# Tuning a nanobody against PaREP1

The target is PaREP1, a protein from the archaeal family Thermoproteaceae; the sequence used here may be just one domain of it.

Target sequence: MQIIYPWRDIRRYVEIRISEALVEADLALRFLEEGLHRNAAGKAFQAWKAALAAAAGLARDVVASKFKGRVVTREGAEVELADWLIALMPTGKMWEIARVLKGVYGDEIALLTAMALNLHEVQYNGLDEGDLLSKYSRVDQVEEDVRELAERVKKFVKGLGERLQRLL

Starting nanobody: EVQLVESGGGLVQTGDSLRLSCAASGSTFRNSTLAWFRQAPGKQRELVARVIYNGVPYYADFAKVRFTISRDTAKQTVYLQMSSLRPEDTAVYYCAVLTVRPDYWGQGTQVTVSS

The site is mostly helical. It includes the target's Leu58 to Ala64, Gly103 to Tyr105 and the C-terminal stretch from Arg163 to Leu168, with Ile10, Arg11 and Glu80 also nearby. Numbering runs sequentially along each chain and follows no antibody scheme.

Every structure and binding outcome here is a prediction, with no affinity experiment behind it. Each mutant is made from the running best and compared with it, beginning with the starting nanobody.

## 1. R50I

What does R50I, in CDR2, do to binding? Predicted binding is sharply reduced. The binder's Arg50 lies near the like charge of the target's Arg11, but it also hydrogen-bonds to the backbone of Gln165 and rests against Arg166. With isoleucine, no reliable pose emerges, suggesting that these contacts outweigh any repulsion.

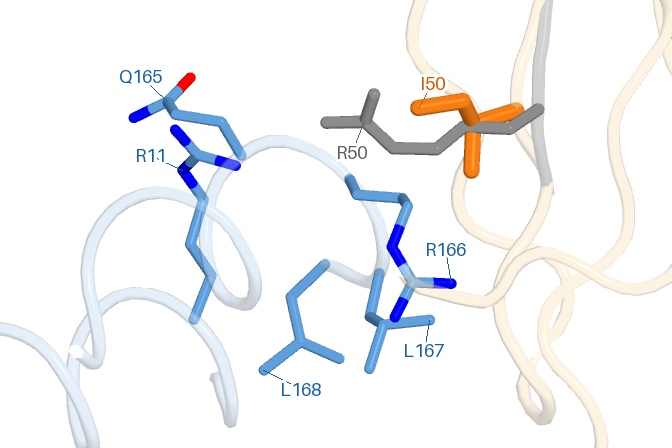
R50I is laid onto the earlier pose near the target's Arg11, Gln165 and Arg166, with the old side chain gray, the new one orange and target residues blue. Dashes in these pictures mark polar contacts in a single prediction; the text goes by what most predictions agree on, which may be fewer bonds.

## 2. R50Y

How does tyrosine compare, in R50Y? The mutant is predicted to bind far more weakly, and its placement is uncertain. Tyrosine can donate a hydrogen bond, but its rigid ring probably cannot match arginine's flexible reach to the target's Gln165 backbone.

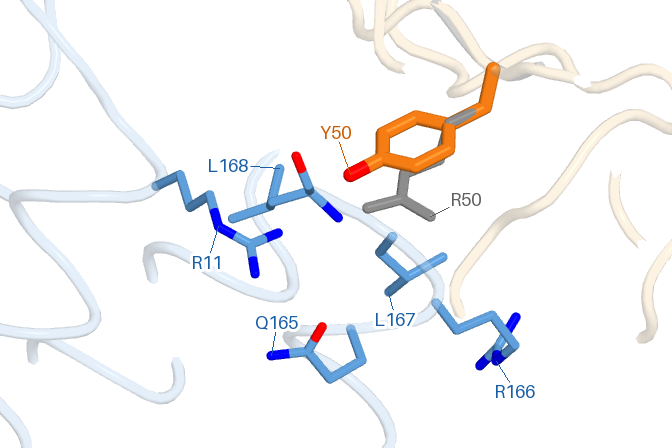
R50Y is overlaid on the earlier pose beside the target's Arg11, Gln165 and Arg166.

## 3. N31L, S32E, L98N and V100G

What happens when N31L and S32E in CDR1 join L98N and V100G in CDR3? Predicted binding is greatly reduced, with no dependable pose. Glycine removes the side chain that met the target's Ala59 and Val104, while glutamate brings negative charge toward its Asp61. Either could hurt, but the edits cannot be judged separately.

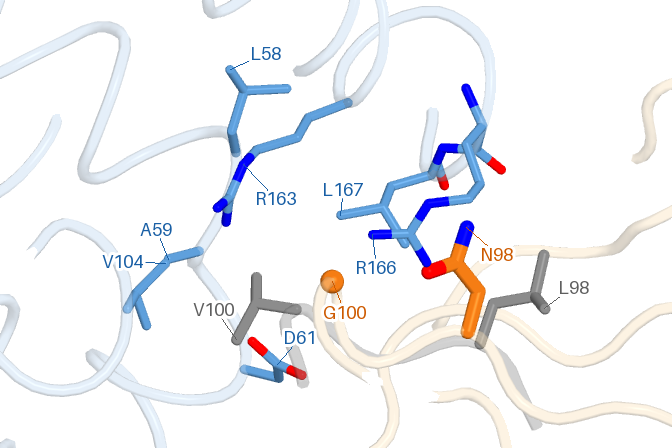
V100G and L98N are laid onto the earlier pose near the target's Ala59, Val104, Arg166 and Leu167.

## 4. N31K, I52Y, Y53M and V100Y

Where do N31K, I52Y, Y53M and V100Y lead? This mutant is predicted to bind much more weakly and settles into no clear pose. Previously the binder's Ile52 touched the target's Leu168, Tyr53 its Arg60, and Val100 its Ala59 and Val104. The new tyrosines may crowd their neighbors, though no single edit can be blamed.

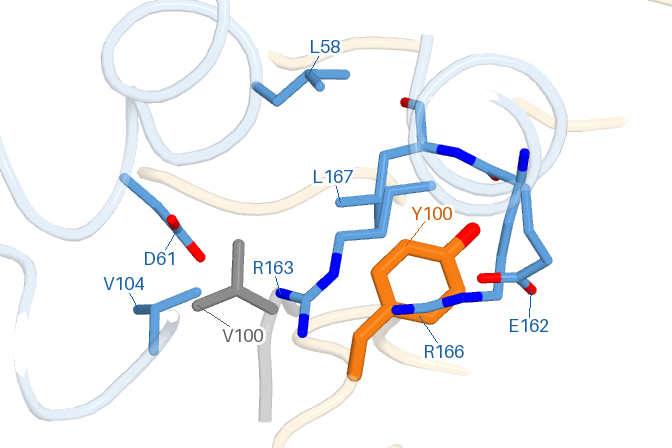
V100Y is overlaid on the earlier pose among the target's Leu58, Val104, Arg163 and Leu167.

## 5. L98W

What comes of a larger side chain in CDR3, with L98W? Predicted binding is strongly reduced. The binder's Leu98 only grazes the target's Arg166 and Leu167, yet with tryptophan the complex cannot be modelled reliably. Such light contact explains little; the leucine may help shape its own loop.

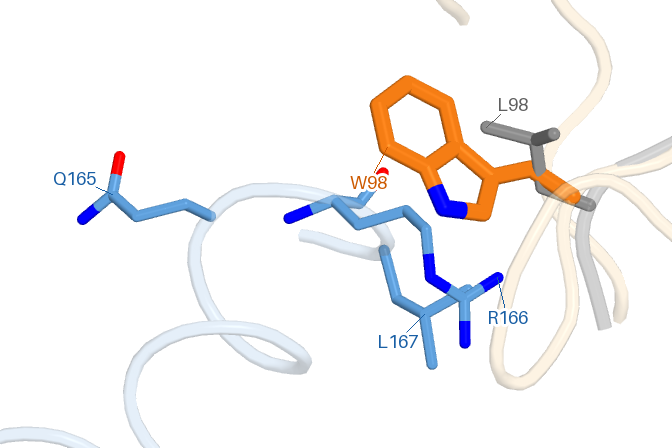
L98W is laid onto the earlier pose by the target's Gln165, Arg166 and Leu167.

## 6. T99E

How does T99E fare beside the target's Arg166? It is predicted to bind far more weakly, with no convincing pose. The binder's Thr99 hydrogen-bonds to Arg166 through its backbone, so the contact depends on where the loop lies. A longer, charged side chain might displace it, even with an opposite charge nearby.

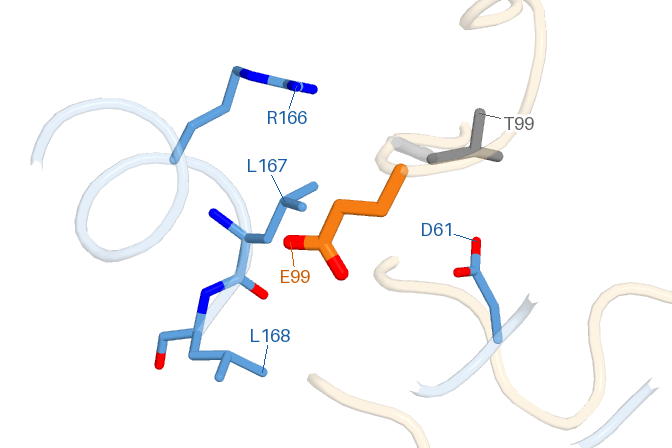
T99E is overlaid on the earlier pose near the target's Asp61, Arg166 and Leu167.

## 7. N31K

What does N31K do on its own? Predicted binding is again much reduced, and the pose is uncertain. The binder's Asn31 rests against the target's Asp61, which seems a natural partner for lysine. But the target's Arg60 is next door and may repel it.

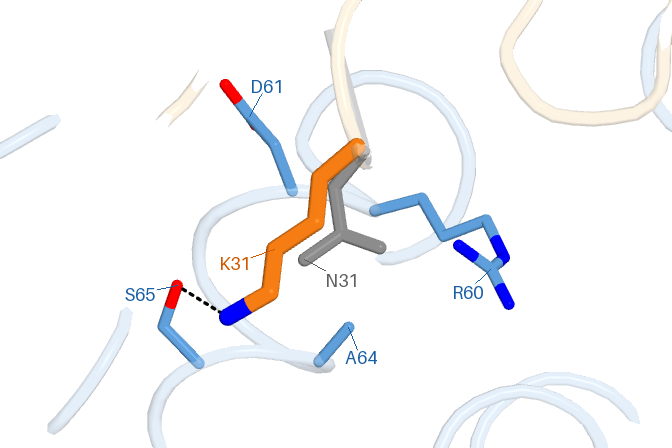
N31K is shown with the target's Arg60, Asp61, Ala64 and Ser65.

## 8. V100I

How much does one added carbon matter, in V100I? The mutant is predicted to bind far more tightly and becomes the running best. The binder's Val100 touched the target's Ala59 and Val104. Ile100 keeps both, adds Leu58, Tyr105, Arg163 and Leu167, and hydrogen-bonds to Arg166 through its backbone. It appears to seat the loop more fully in this largely hydrophobic patch while preserving valine's branched shape.

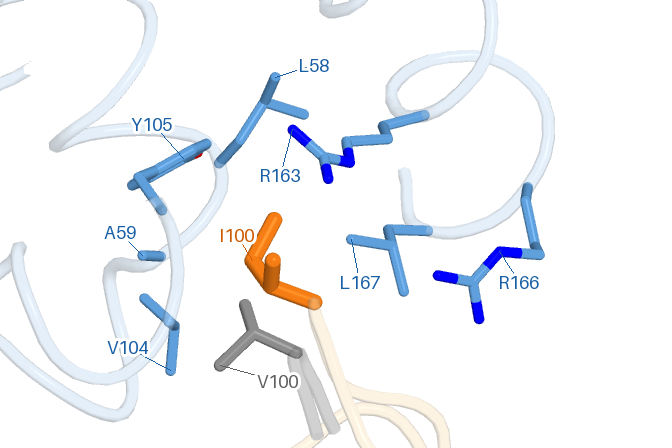
V100I is shown among the target's Leu58, Ala59, Val104, Tyr105, Arg163 and Leu167.

## 9. Y53F, L98Y, T99H and I100L

With Ile100 in place, what follows from Y53F, L98Y, T99H and I100L? Predicted binding is heavily reduced, leaving no trustworthy pose. Leucine branches differently from isoleucine and may fit the target's Val104 patch less well, while new rings at binder positions 98 and 99 could distort CDR3. Their effects cannot be separated from the loss of the hydroxyl at 53.

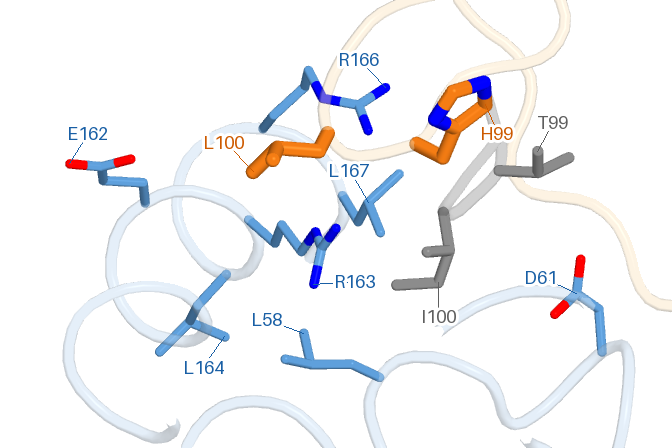
I100L and T99H are laid onto the earlier pose near the target's Leu58, Arg163, Arg166 and Leu167.

## 10. N31D

What about a negative charge in CDR1, with N31D? The mutant is predicted to bind much more weakly. The binder's Asn31 lay against the target's Asp61 and Ala64. Asp31 forms a salt bridge with Arg60, but still touches Asp61 and comes near Glu80, both acidic.

Elsewhere, the binder's Arg30 pairs with the target's Glu80 and its Tyr53 reaches Ile10, while its Ile100 loses the Tyr105 contact and the backbone bond to Arg166. Repulsion and a loosened CDR3 may together cost more than the new contacts return.

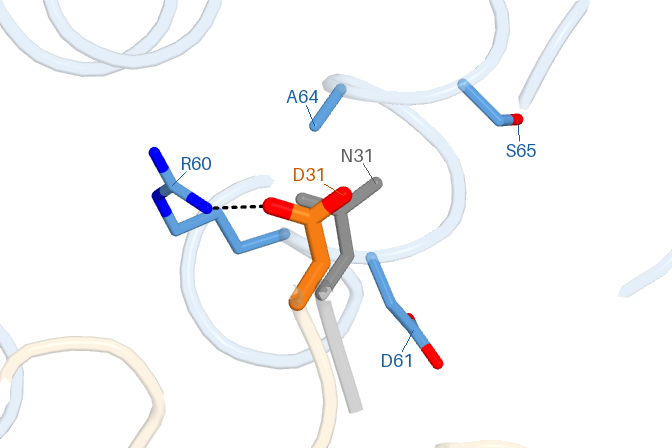
N31D is shown with the target's Arg60, Asp61, Ala64 and Ser65.

## 11. T33Y, I52L, L98E and T99M

How does the interface respond to T33Y, I52L, L98E and T99M? Predicted binding is severely reduced, and no pose is well defined. All these positions face the target's C-terminal stretch, where the binder's Thr33 hydrogen-bonds to the Leu167 backbone. Tyrosine would hold its hydroxyl much farther out, which is one possible cause among several.

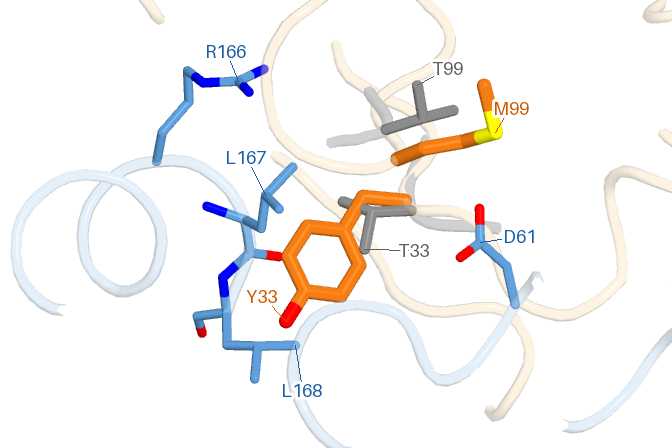
T33Y and T99M are overlaid on the earlier pose beside the target's Arg166, Leu167 and Leu168.

## 12. S32T, I52L, Y53H and D103Y

What is the effect of S32T, I52L, Y53H and D103Y? The nanobody is predicted to bind far more weakly, without a settled pose. Tyrosine cannot replace the salt bridge from the binder's Asp103 to the target's Arg166. That loss is a plausible cause, but the residues facing the target's Leu168 and Arg60 change too.

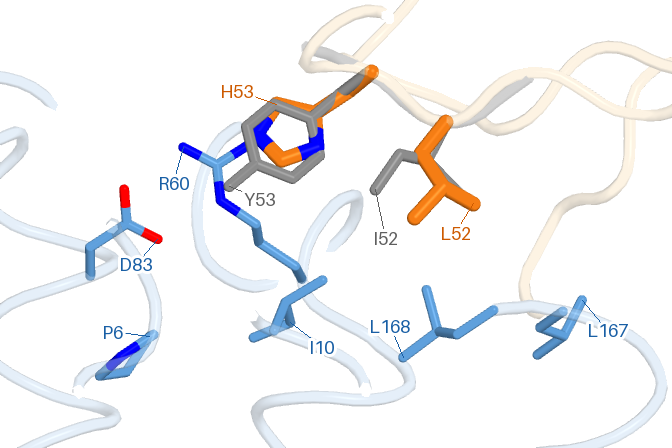
Y53H and I52L are laid onto the earlier pose near the target's Pro6, Ile10, Arg60 and Leu168.

## 13. N31L, I52K, Y53E and I100V

And the combination of N31L, I52K, Y53E and I100V? Predicted binding is reduced by a wide margin, with the placement left uncertain. Charged side chains replace the binder's Ile52 and Tyr53, which lay against the target's Leu168 and Arg60, and position 100 shrinks. Lost nonpolar contact may matter, though no edit is isolated.

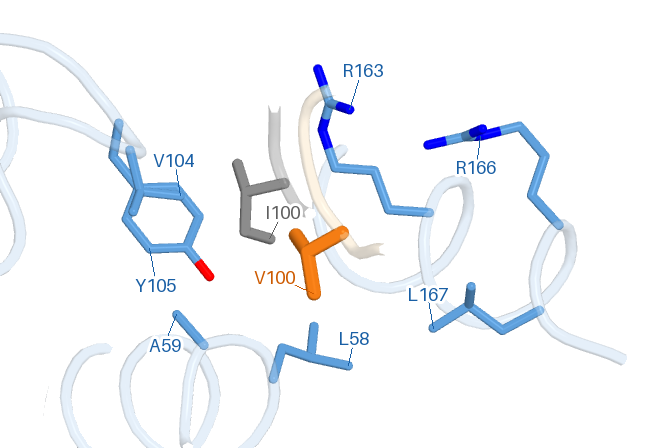
I100V is shown with the target's Leu58, Ala59, Val104, Tyr105 and Leu167.

## 14. R101K

Does it matter which positive residue follows Ile100, as in R101K? Predicted binding is essentially unchanged, so the V100I mutant remains the running best. There, the binder's Arg101 only brushes the target's Gly103, Val104 and Gly106; Lys101 leans against Val104. This lightly engaged position seems to accept either.

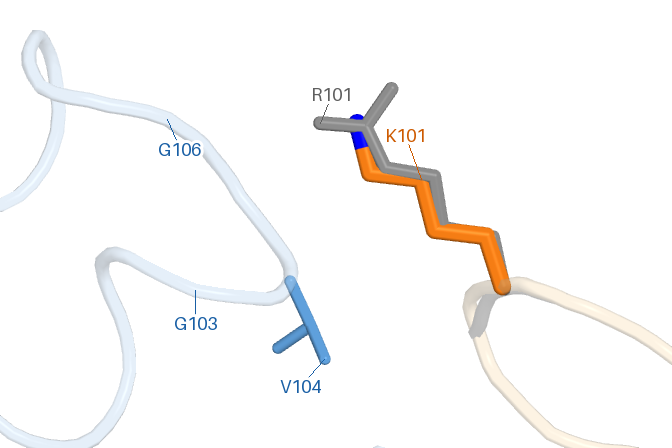
R101K is shown beside the target's Gly103, Val104 and Gly106.

## 15. N31D, S32Y, I100V and R101K

What do N31D, S32Y, I100V and R101K do together? The mutant is predicted to bind much more weakly and has no reliable pose. The binder's Ser32 just skimmed the target's Asp61. Tyrosine adds bulk there without offsetting the charge of the new Asp31, and valine trims the hydrophobic contact. Any of these could contribute.

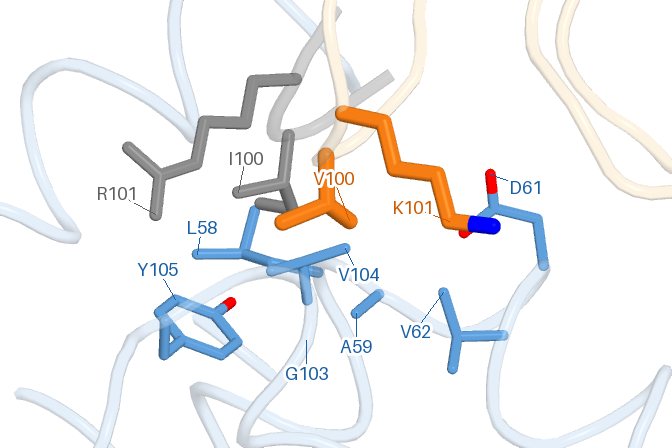
I100V and R101K are overlaid on the earlier pose near the target's Leu58, Ala59, Gly103 and Val104.

## 16. N31D, S32K, I100V and R101K

What if the set is N31D, S32K, I100V and R101K? Predicted binding is improved, and this mutant becomes the running best with all these edits. Where serine hardly reached the target's Asp61, the binder's Lys32 lies against it and forms a salt bridge. The binder's Asp31 pairs with the target's Arg60, though it remains near Glu80, which now pairs with the binder's Arg30.

The binder's Val100 gives up the Leu167 contact and the backbone bond to Arg166, yet keeps the target's Leu58, Ala59, Val104, Tyr105 and Arg163. Its Lys101 makes only glancing contact.

Only position 32 differs from the previous mutant, so lysine is strongly favored over tyrosine in this setting. It may balance the acidic surroundings that seemed to penalize N31D alone, but the gain over the V100I mutant belongs to the whole set.

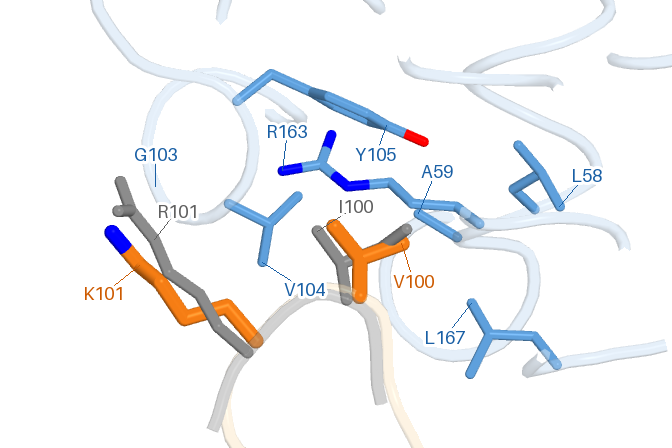
I100V and R101K are shown with the target's Leu58, Ala59, Gly103, Val104 and Tyr105.

## 17. V56T

What does V56T, in CDR2, change? Predicted binding is greatly reduced. Neither valine nor threonine at this binder position keeps a lasting contact with the target, and the only gain is between the binder's Tyr53 and the target's Ile10. The contacts do not explain this result.

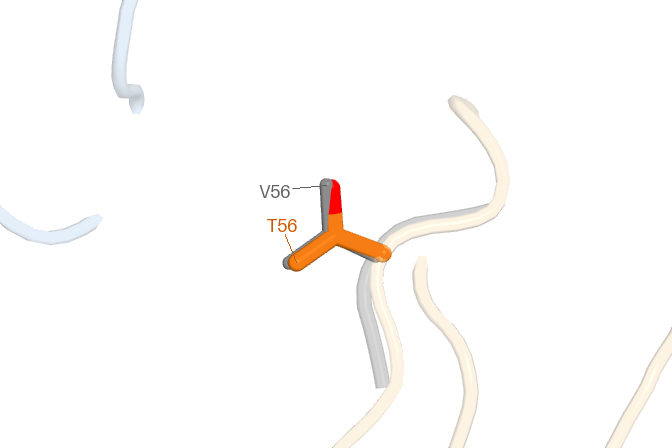
V56T is shown with no target residue close enough to draw.

## What PaREP1 wants from a binder

The best design overall is mutant 16, which differs from the start by N31D, S32K and R101K, with valine restored at position 100. It has a confidently modelled interface and is predicted to bind far more tightly than the starting nanobody.

Final sequence: EVQLVESGGGLVQTGDSLRLSCAASGSTFRDKTLAWFRQAPGKQRELVARVIYNGVPYYADFAKVRFTISRDTAKQTVYLQMSSLRPEDTAVYYCAVLTVKPDYWGQGTQVTVSS

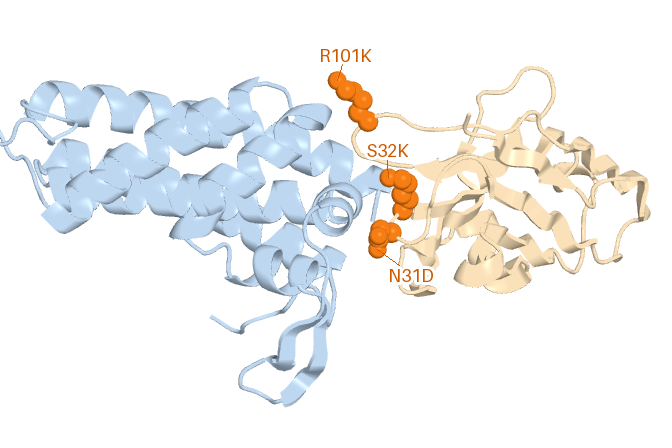
The final complex shows the target in pale blue and the binder in pale orange, with side chains that differ from the start as orange spheres.

The predictions favor a compact, branched hydrophobic residue at binder position 100, facing the target's Leu58, Ala59, Val104 and Tyr105. Isoleucine does better with the original CDR1, while valine serves in the final combination. In CDR1 they favor a matched set of charges: the binder's Arg30, Asp31 and Lys32 opposite the target's Glu80, Arg60 and Asp61.

They also favor preserving the hold on the target's C-terminal stretch. The binder's Arg50 and Thr33 bond to its backbone, Ile52 covers Leu168, and Asp103 and the Thr99 backbone engage Arg166. Nearby, the binder's Tyr53 rests on the target's Arg60. Of these, only Arg50 and Thr99 are tested by single edits. Binder position 101 accepts arginine or lysine.

The predictions argue against isoleucine or tyrosine at binder position 50, tryptophan at 98, glutamate at 99, threonine at 56, and a charge introduced at 31 on its own.